The target was the [ribosomal protein bS18]-alanine N-acetyltransferase from Myxococcales.

Target sequence: MSEGVRRRATAADLAPITALDARCFGNPWSEEIYRQELERSLSRLMVLEADGRIVGLSCTWVVGDEAHLLRIATVPELRRRGLGRELLRAAIDDAIAAGCAIMLLEVAAANEPARALYEAFGFEELARRKGYYKRPPDDAVVMQRRLRARDMPA

Starting nanobody, numbered sequentially along the chain: EVQLVESGGGTVQPGGSLRLSCEVSGTDFDFYRLGWDRQAPGKQRELVATIYFGDVTRYADSVKGRFAISRDKDKNTVYLEMNNLKPEDTAVYYCDVMFSPGDGGPLEPSWGQGTQVTVSS

Structure prediction before any mutation:
């Protein structure tokens, strides 16, 4: 069975994206936030579609030569099928294709599984923001990965 | 609300130096990222220099070794020291900030109104 098709989001995806977000995060992004992302030229809002349904999303900003991974989520029922890894790989590939030199993200300090995943993809800790997260209270770890055009398939 | 005020622009001969300032108000100065962009006439806006939380810096290749970004946390101000200026550095320089709300919401960008730098022989 197909792993799904990754594509740019459209306005028709806003309701399913918002529903997916609300299932994954304690402080979900609103539909208006996602609508604004569709309108921002620096924003790359992508969806993963499988069997006619949205099963994953990612939102990345490209600012100069920097990519900022703002949001990544997959449906909870498919969490152990590597969809998050596929979305992260694709976001990294997109940033390299856009000519970015670096990719950045923030993750809760206590979220050891996510930090381990990002480390496996070559991210390293850059800095910490005290008290960034509220539910539960935690620091945000800012992580970066250096990107190079030579590290991508031709 | 975040407010940014740039200053320090002016006219200088090639090889000269200028120091730009960006005063940030309306937020905790330990925001996520602050950068300097520039836009020359007829050109697209380009990123010049960035300073992140924790004082990590990055530069565009065209200015590396000539420009230095730094911050003064007591004055809520970020500086761009520009040395060995060239005619191609002529542009309006903007500071921008990415503020990260403490609730996990999306990054909020903000830009200043810009300051003119002119490098002419």
């Amino acid at each position: 069975m197909s792993e799904g098709v990754r594509r740019r989001a459209t306005a028709a995806d806003l309701a399913p994206i918002t529903a997916l977000d609300a299932r994954c995060f304690g402080n979900p992004w609103s539909e208006e936030i996602y609508r604004q992302e569709l309108e921002r030229s620096l924003s790359r809002l992508m969806v993963l579609e499988a069997d006619g349904r949205i099963v994953g999303l990612s939102c990345t900003w490209v600012v100069g030569d920097e990519a900022h991974l703002l949001r990544i989520a997959t449906v909870p029922e498919l969490r152990r099928r590597g969809l998050g890894r596929e979305l992260l790989r694709a976001a990294i590939d997109d940033a390299i294709a856009a000519g970015c030199a670096i990719m950045l993200l923030e993750v809760a300090a206590a979220n050891e599984p996510a930090r381990a995943l990002y480390e496996a993809f070559g991210f390293e800790e850059l800095a910490r923001r005290k008290g960034y997260y509220k539910r539960p209270p935690d620091d945000a770890v800012v992580m970066q990965r250096r990107l190079r055009a030579r590290d991508m398939p031709a | 609300e975040v407010q940014l005020v740039e200053s320090g622009g002016g006219t200088v001969q090639p090889g000269g130096s200028l120091r730009l300032s960006c005063e940030v108000s309306g937020t905790d100065f330990d925001f996520y990222r602050l950068g300097w962009d520039r836009q020359a006439p007829g050109k697209q806006r380009e990123l010049v220099a960035t300073i992140y939380f924790g004082d990590v810096t990055r530069y565009a290749d065209s200015v590396k070794g000539r420009f230095a970004i730094s911050r003064d946390k007591d004055k809520n101000t970020v500086y761009l020291e520009m040395n060995n200026l060239k005619p191609e550095d002529t542009a309006v320089y903007y500071c921008d900030v990415m503020f990260s709300p403490g609730d996990g919401g999306p990054l909020e960008p903000s830009w200043g109104q810009g300051t003119q730098v002119t490098v002419s022989s």

All complexes described here were modelled, and the binding outcomes were predicted from them rather than measured.

The first variant was F31→L + R58→N + G105→L + P109→V. In the binder's CDR2, R58 had formed salt bridges with target D65 and E66, while P109 in CDR3 rested on target W61; the other two made only glancing contact. Predicted affinity was essentially unchanged, and the starting design was retained. N58 hydrogen-bonded to target R150, possibly offsetting the lost bridges, and V109 still met W61.

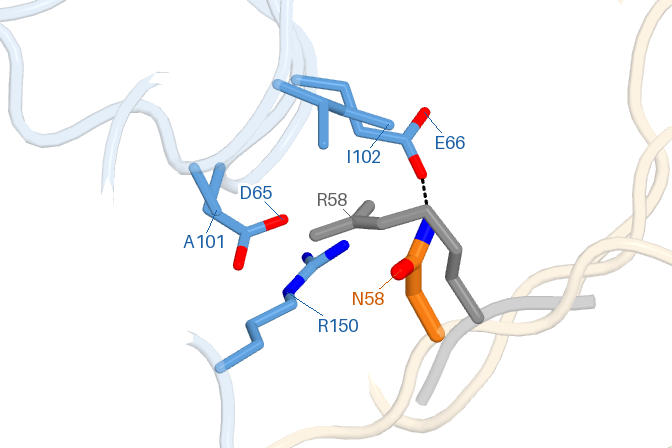
R58→N near target D65, E66 and R150, with the old side chain gray, the new one orange and target residues blue. Throughout, dashed lines are the polar contacts of just the one model drawn; the text follows the consensus of the predictions, so the two can differ.

Y52→N + F53→Q replaced two CDR2 rings. Y52 had hydrogen-bonded to target E66 and lain against L104 and L126, while F53 leaned on target R128 and R129. The modelled interaction became far weaker. No reliable binding arrangement emerged, perhaps because the amides supplied neither the rings' surface nor a compensating charge.

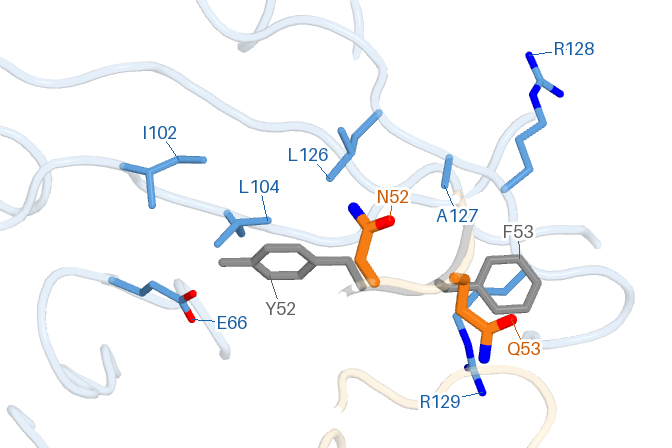
Y52→N + F53→Q, overlaid on the earlier pose near target E66, L104, L126 and R129.

G102→D changed a CDR3 glycine that had grazed target Y132, Y133 and K134. This variant underperformed in silico. D102 gained a salt bridge to target R135, but the binder shifted and its G104 lost a backbone hydrogen bond to target W29. The new charge pair apparently did not repay that disturbance.

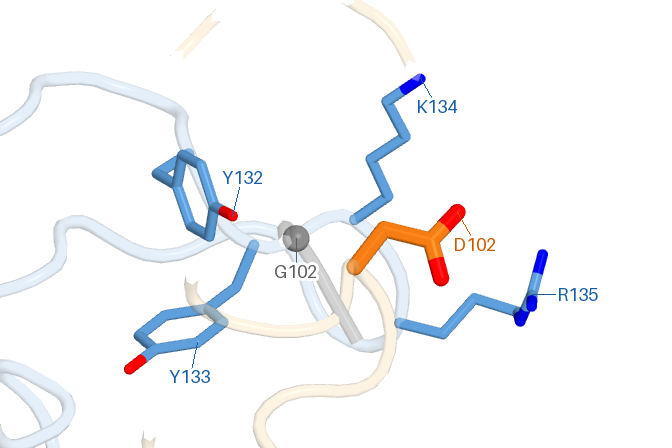
G102→D beside target Y132, Y133, K134 and R135.

In R33→Q + F53→Q + R58→L + G102→Y, both binder arginines paired with target E66 were replaced, along with the ring against target R129 and the glycine near target Y132. Predicted affinity was much lower, and the binder could not be placed with confidence. Losing both positive charges at an acidic patch was a plausible cause.

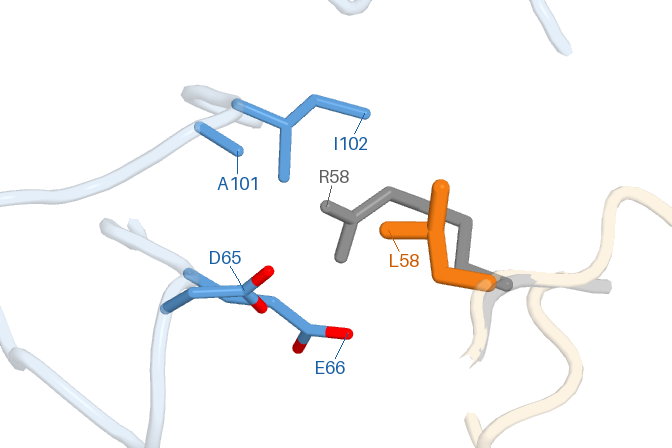
R58→L, overlaid on the earlier pose near target D65, E66 and I102.

F53→R + R58→L + G102→D + G104→S revisited three of those positions and altered the glycine whose backbone bonded to target W29. It underperformed badly in silico, yielding no dependable pose. R53 may have been repelled by target R128 and R129, although G102→D had already been harmful alone.

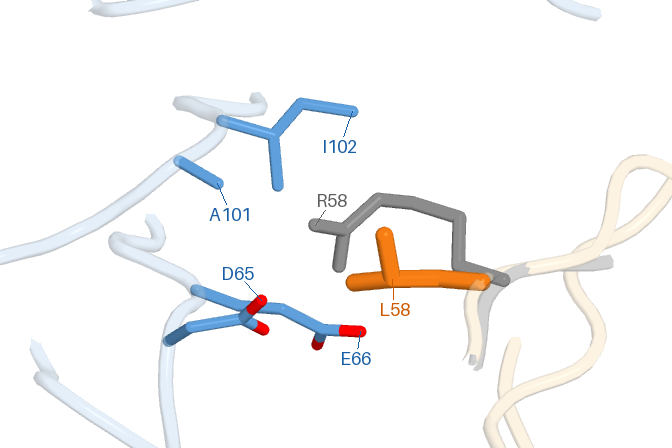
R58→L from this variant, superimposed on the earlier pose beside target D65, E66 and I102.

S100→N enlarged a CDR3 serine that had hydrogen-bonded to target E106 and Y132. The modelled interaction weakened. The binder's placement was uncertain, but the longer amide may have been unable to reproduce the geometry of serine's hydroxyl.

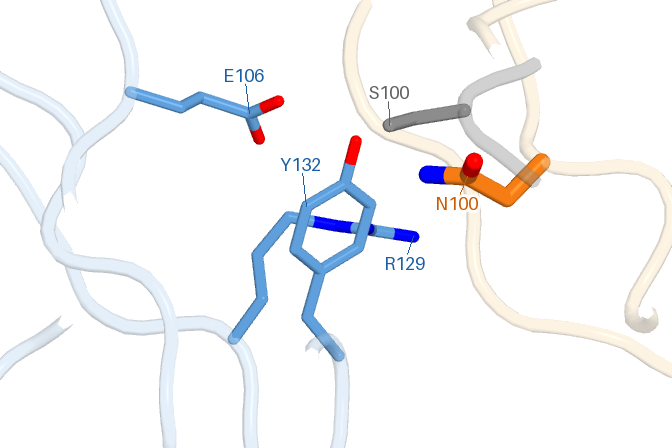
S100→N, laid onto the earlier pose with target E106, R129 and Y132.

R58→W + P106→I replaced the arginine bridging target D65 and E66 and a proline nestled against target W29 and I33. Predicted affinity was sharply lower, with no trustworthy complex to inspect. Tryptophan cannot form salt bridges and isoleucine lacks proline's backbone constraint, so either replacement could have contributed.

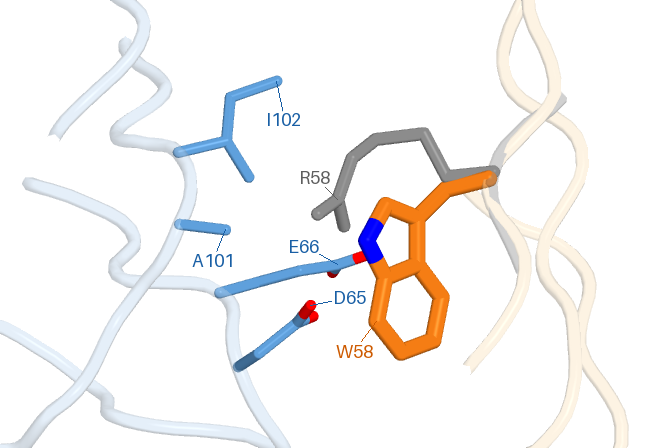
R58→W, overlaid on the earlier pose near target D65, E66 and I102.

L107→F exchanged a CDR3 leucine that had rested on target W61 and L70. The modelled interaction stayed about as strong, and the replacement was not kept. F107 met target L70 and E106 but left W61, apparently an even trade.

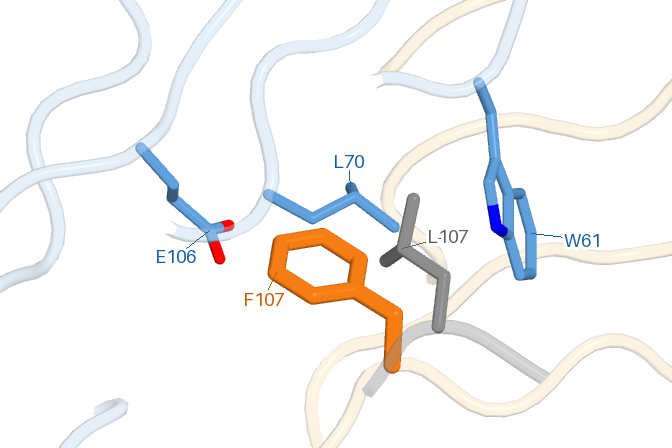
L107→F among target W61, L70 and E106.

D103→P altered a CDR3 residue with a backbone hydrogen bond to target N27. The variant outperformed the starting design in silico and became the best design so far. P103 itself only brushed target I33, but binder P101 now met target W29 and L70, and the backbone of binder P106 bonded to target R40. Some contacts, including the hydrogen bonds to target W29 and Y132, disappeared. Proline probably acted by reshaping the loop.

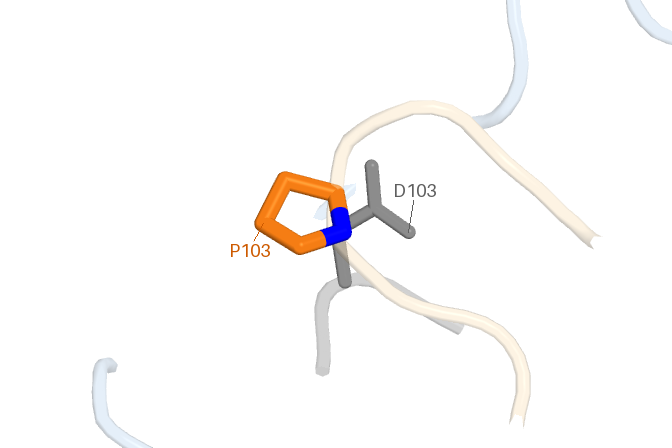
D103→P, with the old binder laid onto the new pose.

On that background came Y32→E + M98→I. Y32 in CDR1 had hydrogen-bonded to target H68 and touched E106, while M98 in CDR3 lay against target W61 and H68. Predicted affinity was far higher, and both replacements were carried forward. E32 formed a salt bridge with target R129, despite sitting near the like-charged E106, and I98 contacted target V63 and H68. The charge pair, the fit of the branched side chain or both could have helped.

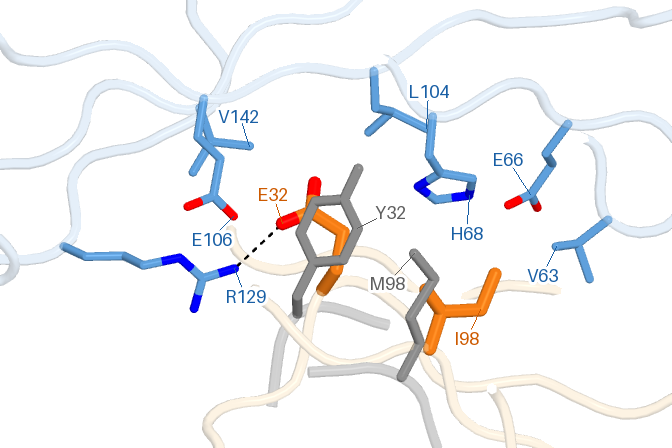
Y32→E + M98→I near target V63, H68, E106 and R129.

E32→R + R33→K + P103→I + G105→A followed. In the best design so far, E32 paired with target R129, R33 paired with target E66, the P103 backbone bonded to target N27, and G105 skimmed target W29 and I33. The modelled interaction was much weaker, and no credible pose emerged. R32 may have repelled target R129, though lysine's more limited hydrogen bonding or the lost proline could also have mattered.

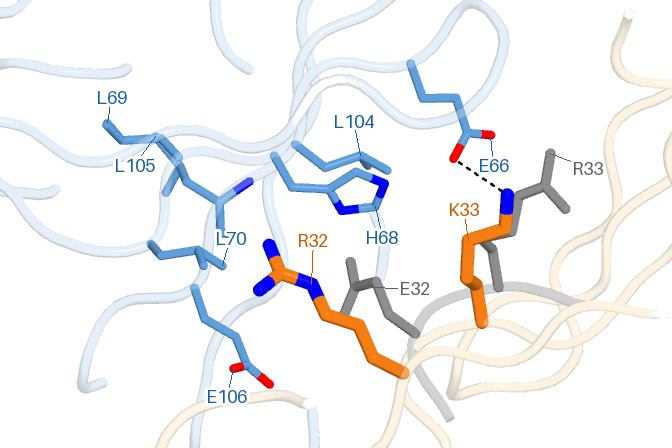
E32→R + R33→K near target E66, H68 and E106.

Y52→F + L107→Y removed the hydroxyl from the tyrosine bonded to target E66 and replaced a leucine that now only grazed target W61. This variant underperformed heavily in silico. The binder shifted, placing F52 against target W61, V63 and H68, and Y107 against target W29. That displacement suggested that the Y52 hydroxyl had helped position CDR2.

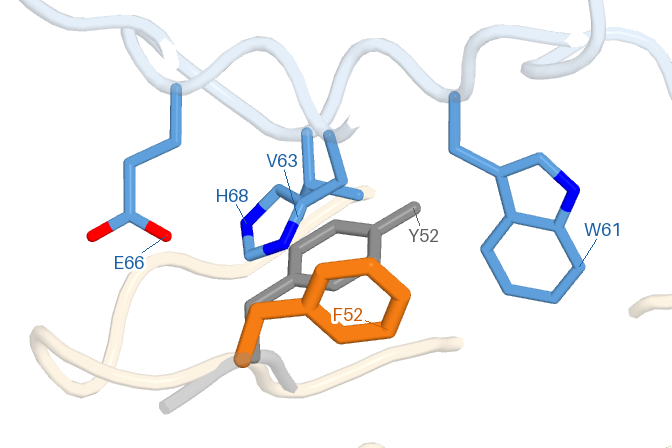
Y52→F near target W61, V63, E66 and H68, with the old binder laid onto the new pose.

Y52→F + S100→T removed the same hydroxyl and added a methyl group to the serine bonded to target E106 and Y132. Predicted affinity was far lower, and the binder's position was unresolved. The shared Y52→F again pointed to the bond with target E66, although crowding by threonine could not be excluded.

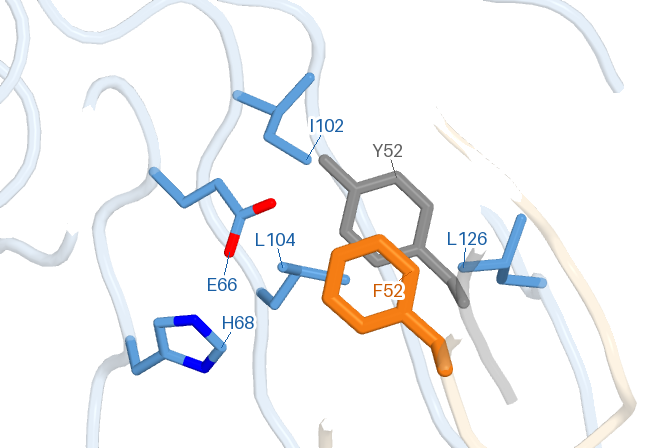
Y52→F beside target E66, L104 and L126.

L107→Y was then tried alone, at the leucine loosely touching target W61. The modelled interaction got weaker. Y107 also scarcely reached W61, while binder D30 and E32 lost their salt bridges to target R129. The larger ring seemed to disturb the interface without finding a partner.

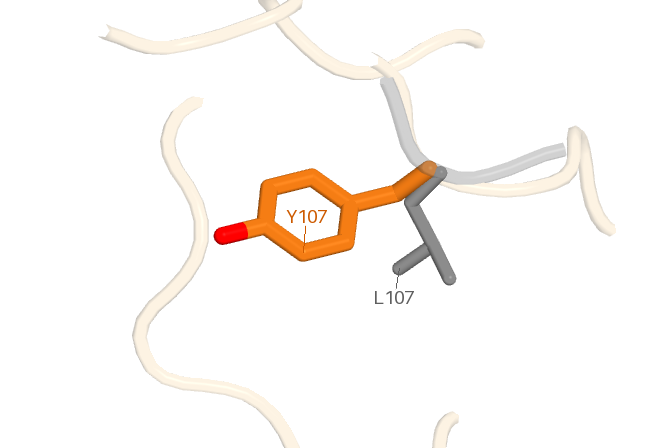
L107→Y, with no target residue close enough to be drawn.

In F53→D + G102→S + L107→Y + P109→I, the outgoing F53 had covered target A127, R128, R129 and V142, and P109 had rested on target L42 and W61. G102 and L107 had only skimmed target Y132 and W61, respectively. The variant outperformed the best design so far in silico, and all four replacements were kept. In a shifted pose, D53 formed a salt bridge with target R129, S102 hydrogen-bonded to target N27, and I109 met target W61 and V63. Y107 now settled among target W29, W61 and L70 and hydrogen-bonded to E106, while binder framework D61 paired with target R150. The accompanying replacements probably let tyrosine reach a site it had missed alone.

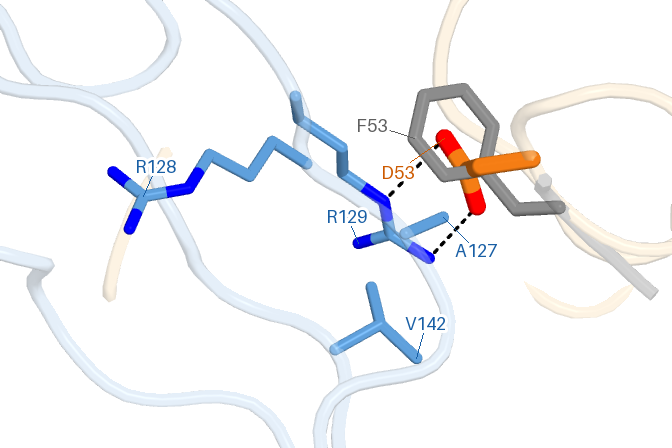
F53→D beside target A127, R128, R129 and V142.

E32→Y restored the original CDR1 residue in place of a glutamate that by now made little contact with target R129. Predicted affinity was about the same, so E32 stayed. Y32 regained its hydrogen bond to target H68, but the salt bridges from binder D53 and D61 disappeared. These gains and losses may have cancelled.

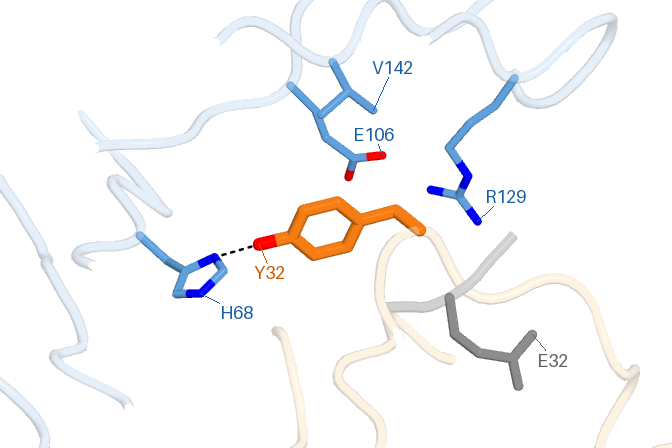
E32→Y among target H68, E106, R129 and V142.

Y52→L + V56→W + I98→Y + P103→L spanned CDR2 and CDR3. Y52 had bonded to target E66, V56 touched target L126, I98 met target H68, and P103 contacted target N27, Y132 and Y133. The modelled interaction became far weaker. W56 and L103 kept their predecessors' partners and Y98 moved to target V63, but L52 lost the bond to E66. Binder S102, G104 and G105 also lost their hydrogen bonds. The missing tyrosine and a looser CDR3 were both plausible causes.

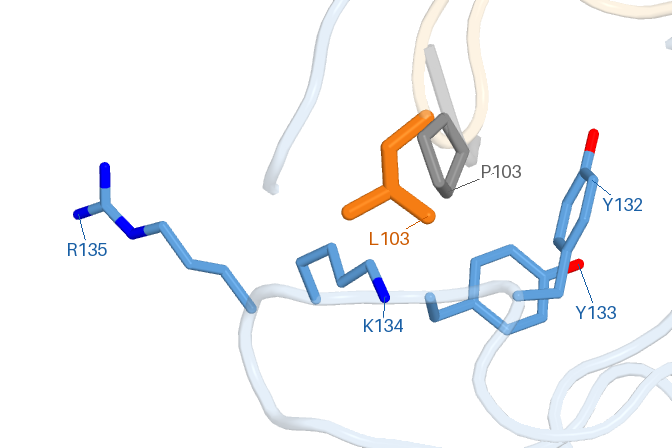
P103→L near target Y132, Y133, K134 and R135.

The overall best design carried Y32→E + F53→D + M98→I + G102→S + D103→P + L107→Y + P109→I. Its predicted affinity was far higher than that of the starting nanobody, and its interface was modelled with confidence.

Final sequence: EVQLVESGGGTVQPGGSLRLSCEVSGTDFDFERLGWDRQAPGKQRELVATIYDGDVTRYADSVKGRFAISRDKDKNTVYLEMNNLKPEDTAVYYCDVIFSPSPGGPYEISWGQGTQVTVSS

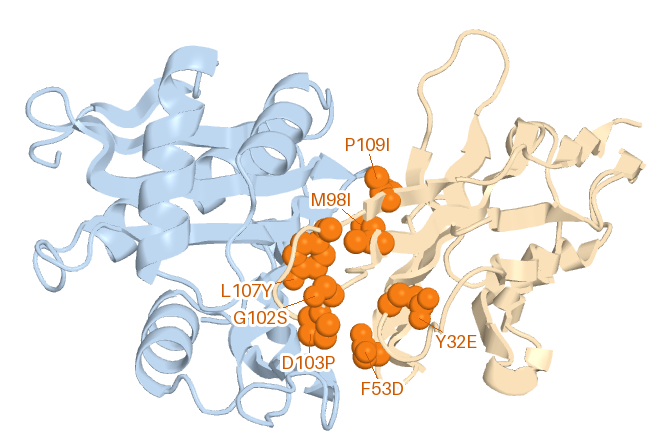
The final complex, with the target pale blue, the binder pale orange and side chains that differ from the start as orange spheres.

The predictions favored a binder that met the target's acidic D65 and E66 with arginines at 33 and 58 and hydroxyl groups from T50 and Y52. Every variant replacing binder R33 or Y52 fared far worse, though none isolated either position. Asparagine at 58 was tolerated in one combination, whereas variants with hydrophobic residues there did poorly. Near the target's basic R129, the predictions favored an acidic partner at binder position 32 or 53, with glutamate at 32 dispensable in the final background.

In CDR3, the favored pattern was isoleucine at 98 and 109 facing target H68, W61 and V63, small serines at 100 and 102, and proline at 103, with the neighboring glycines supplying backbone hydrogen bonds. Tyrosine at 107 suited the target's W29, W61, L70 and E106 only when the pose let it in. The predictions argued against asparagine at 100, aspartate at 102 and, less certainly, positive charge at 32 or 53.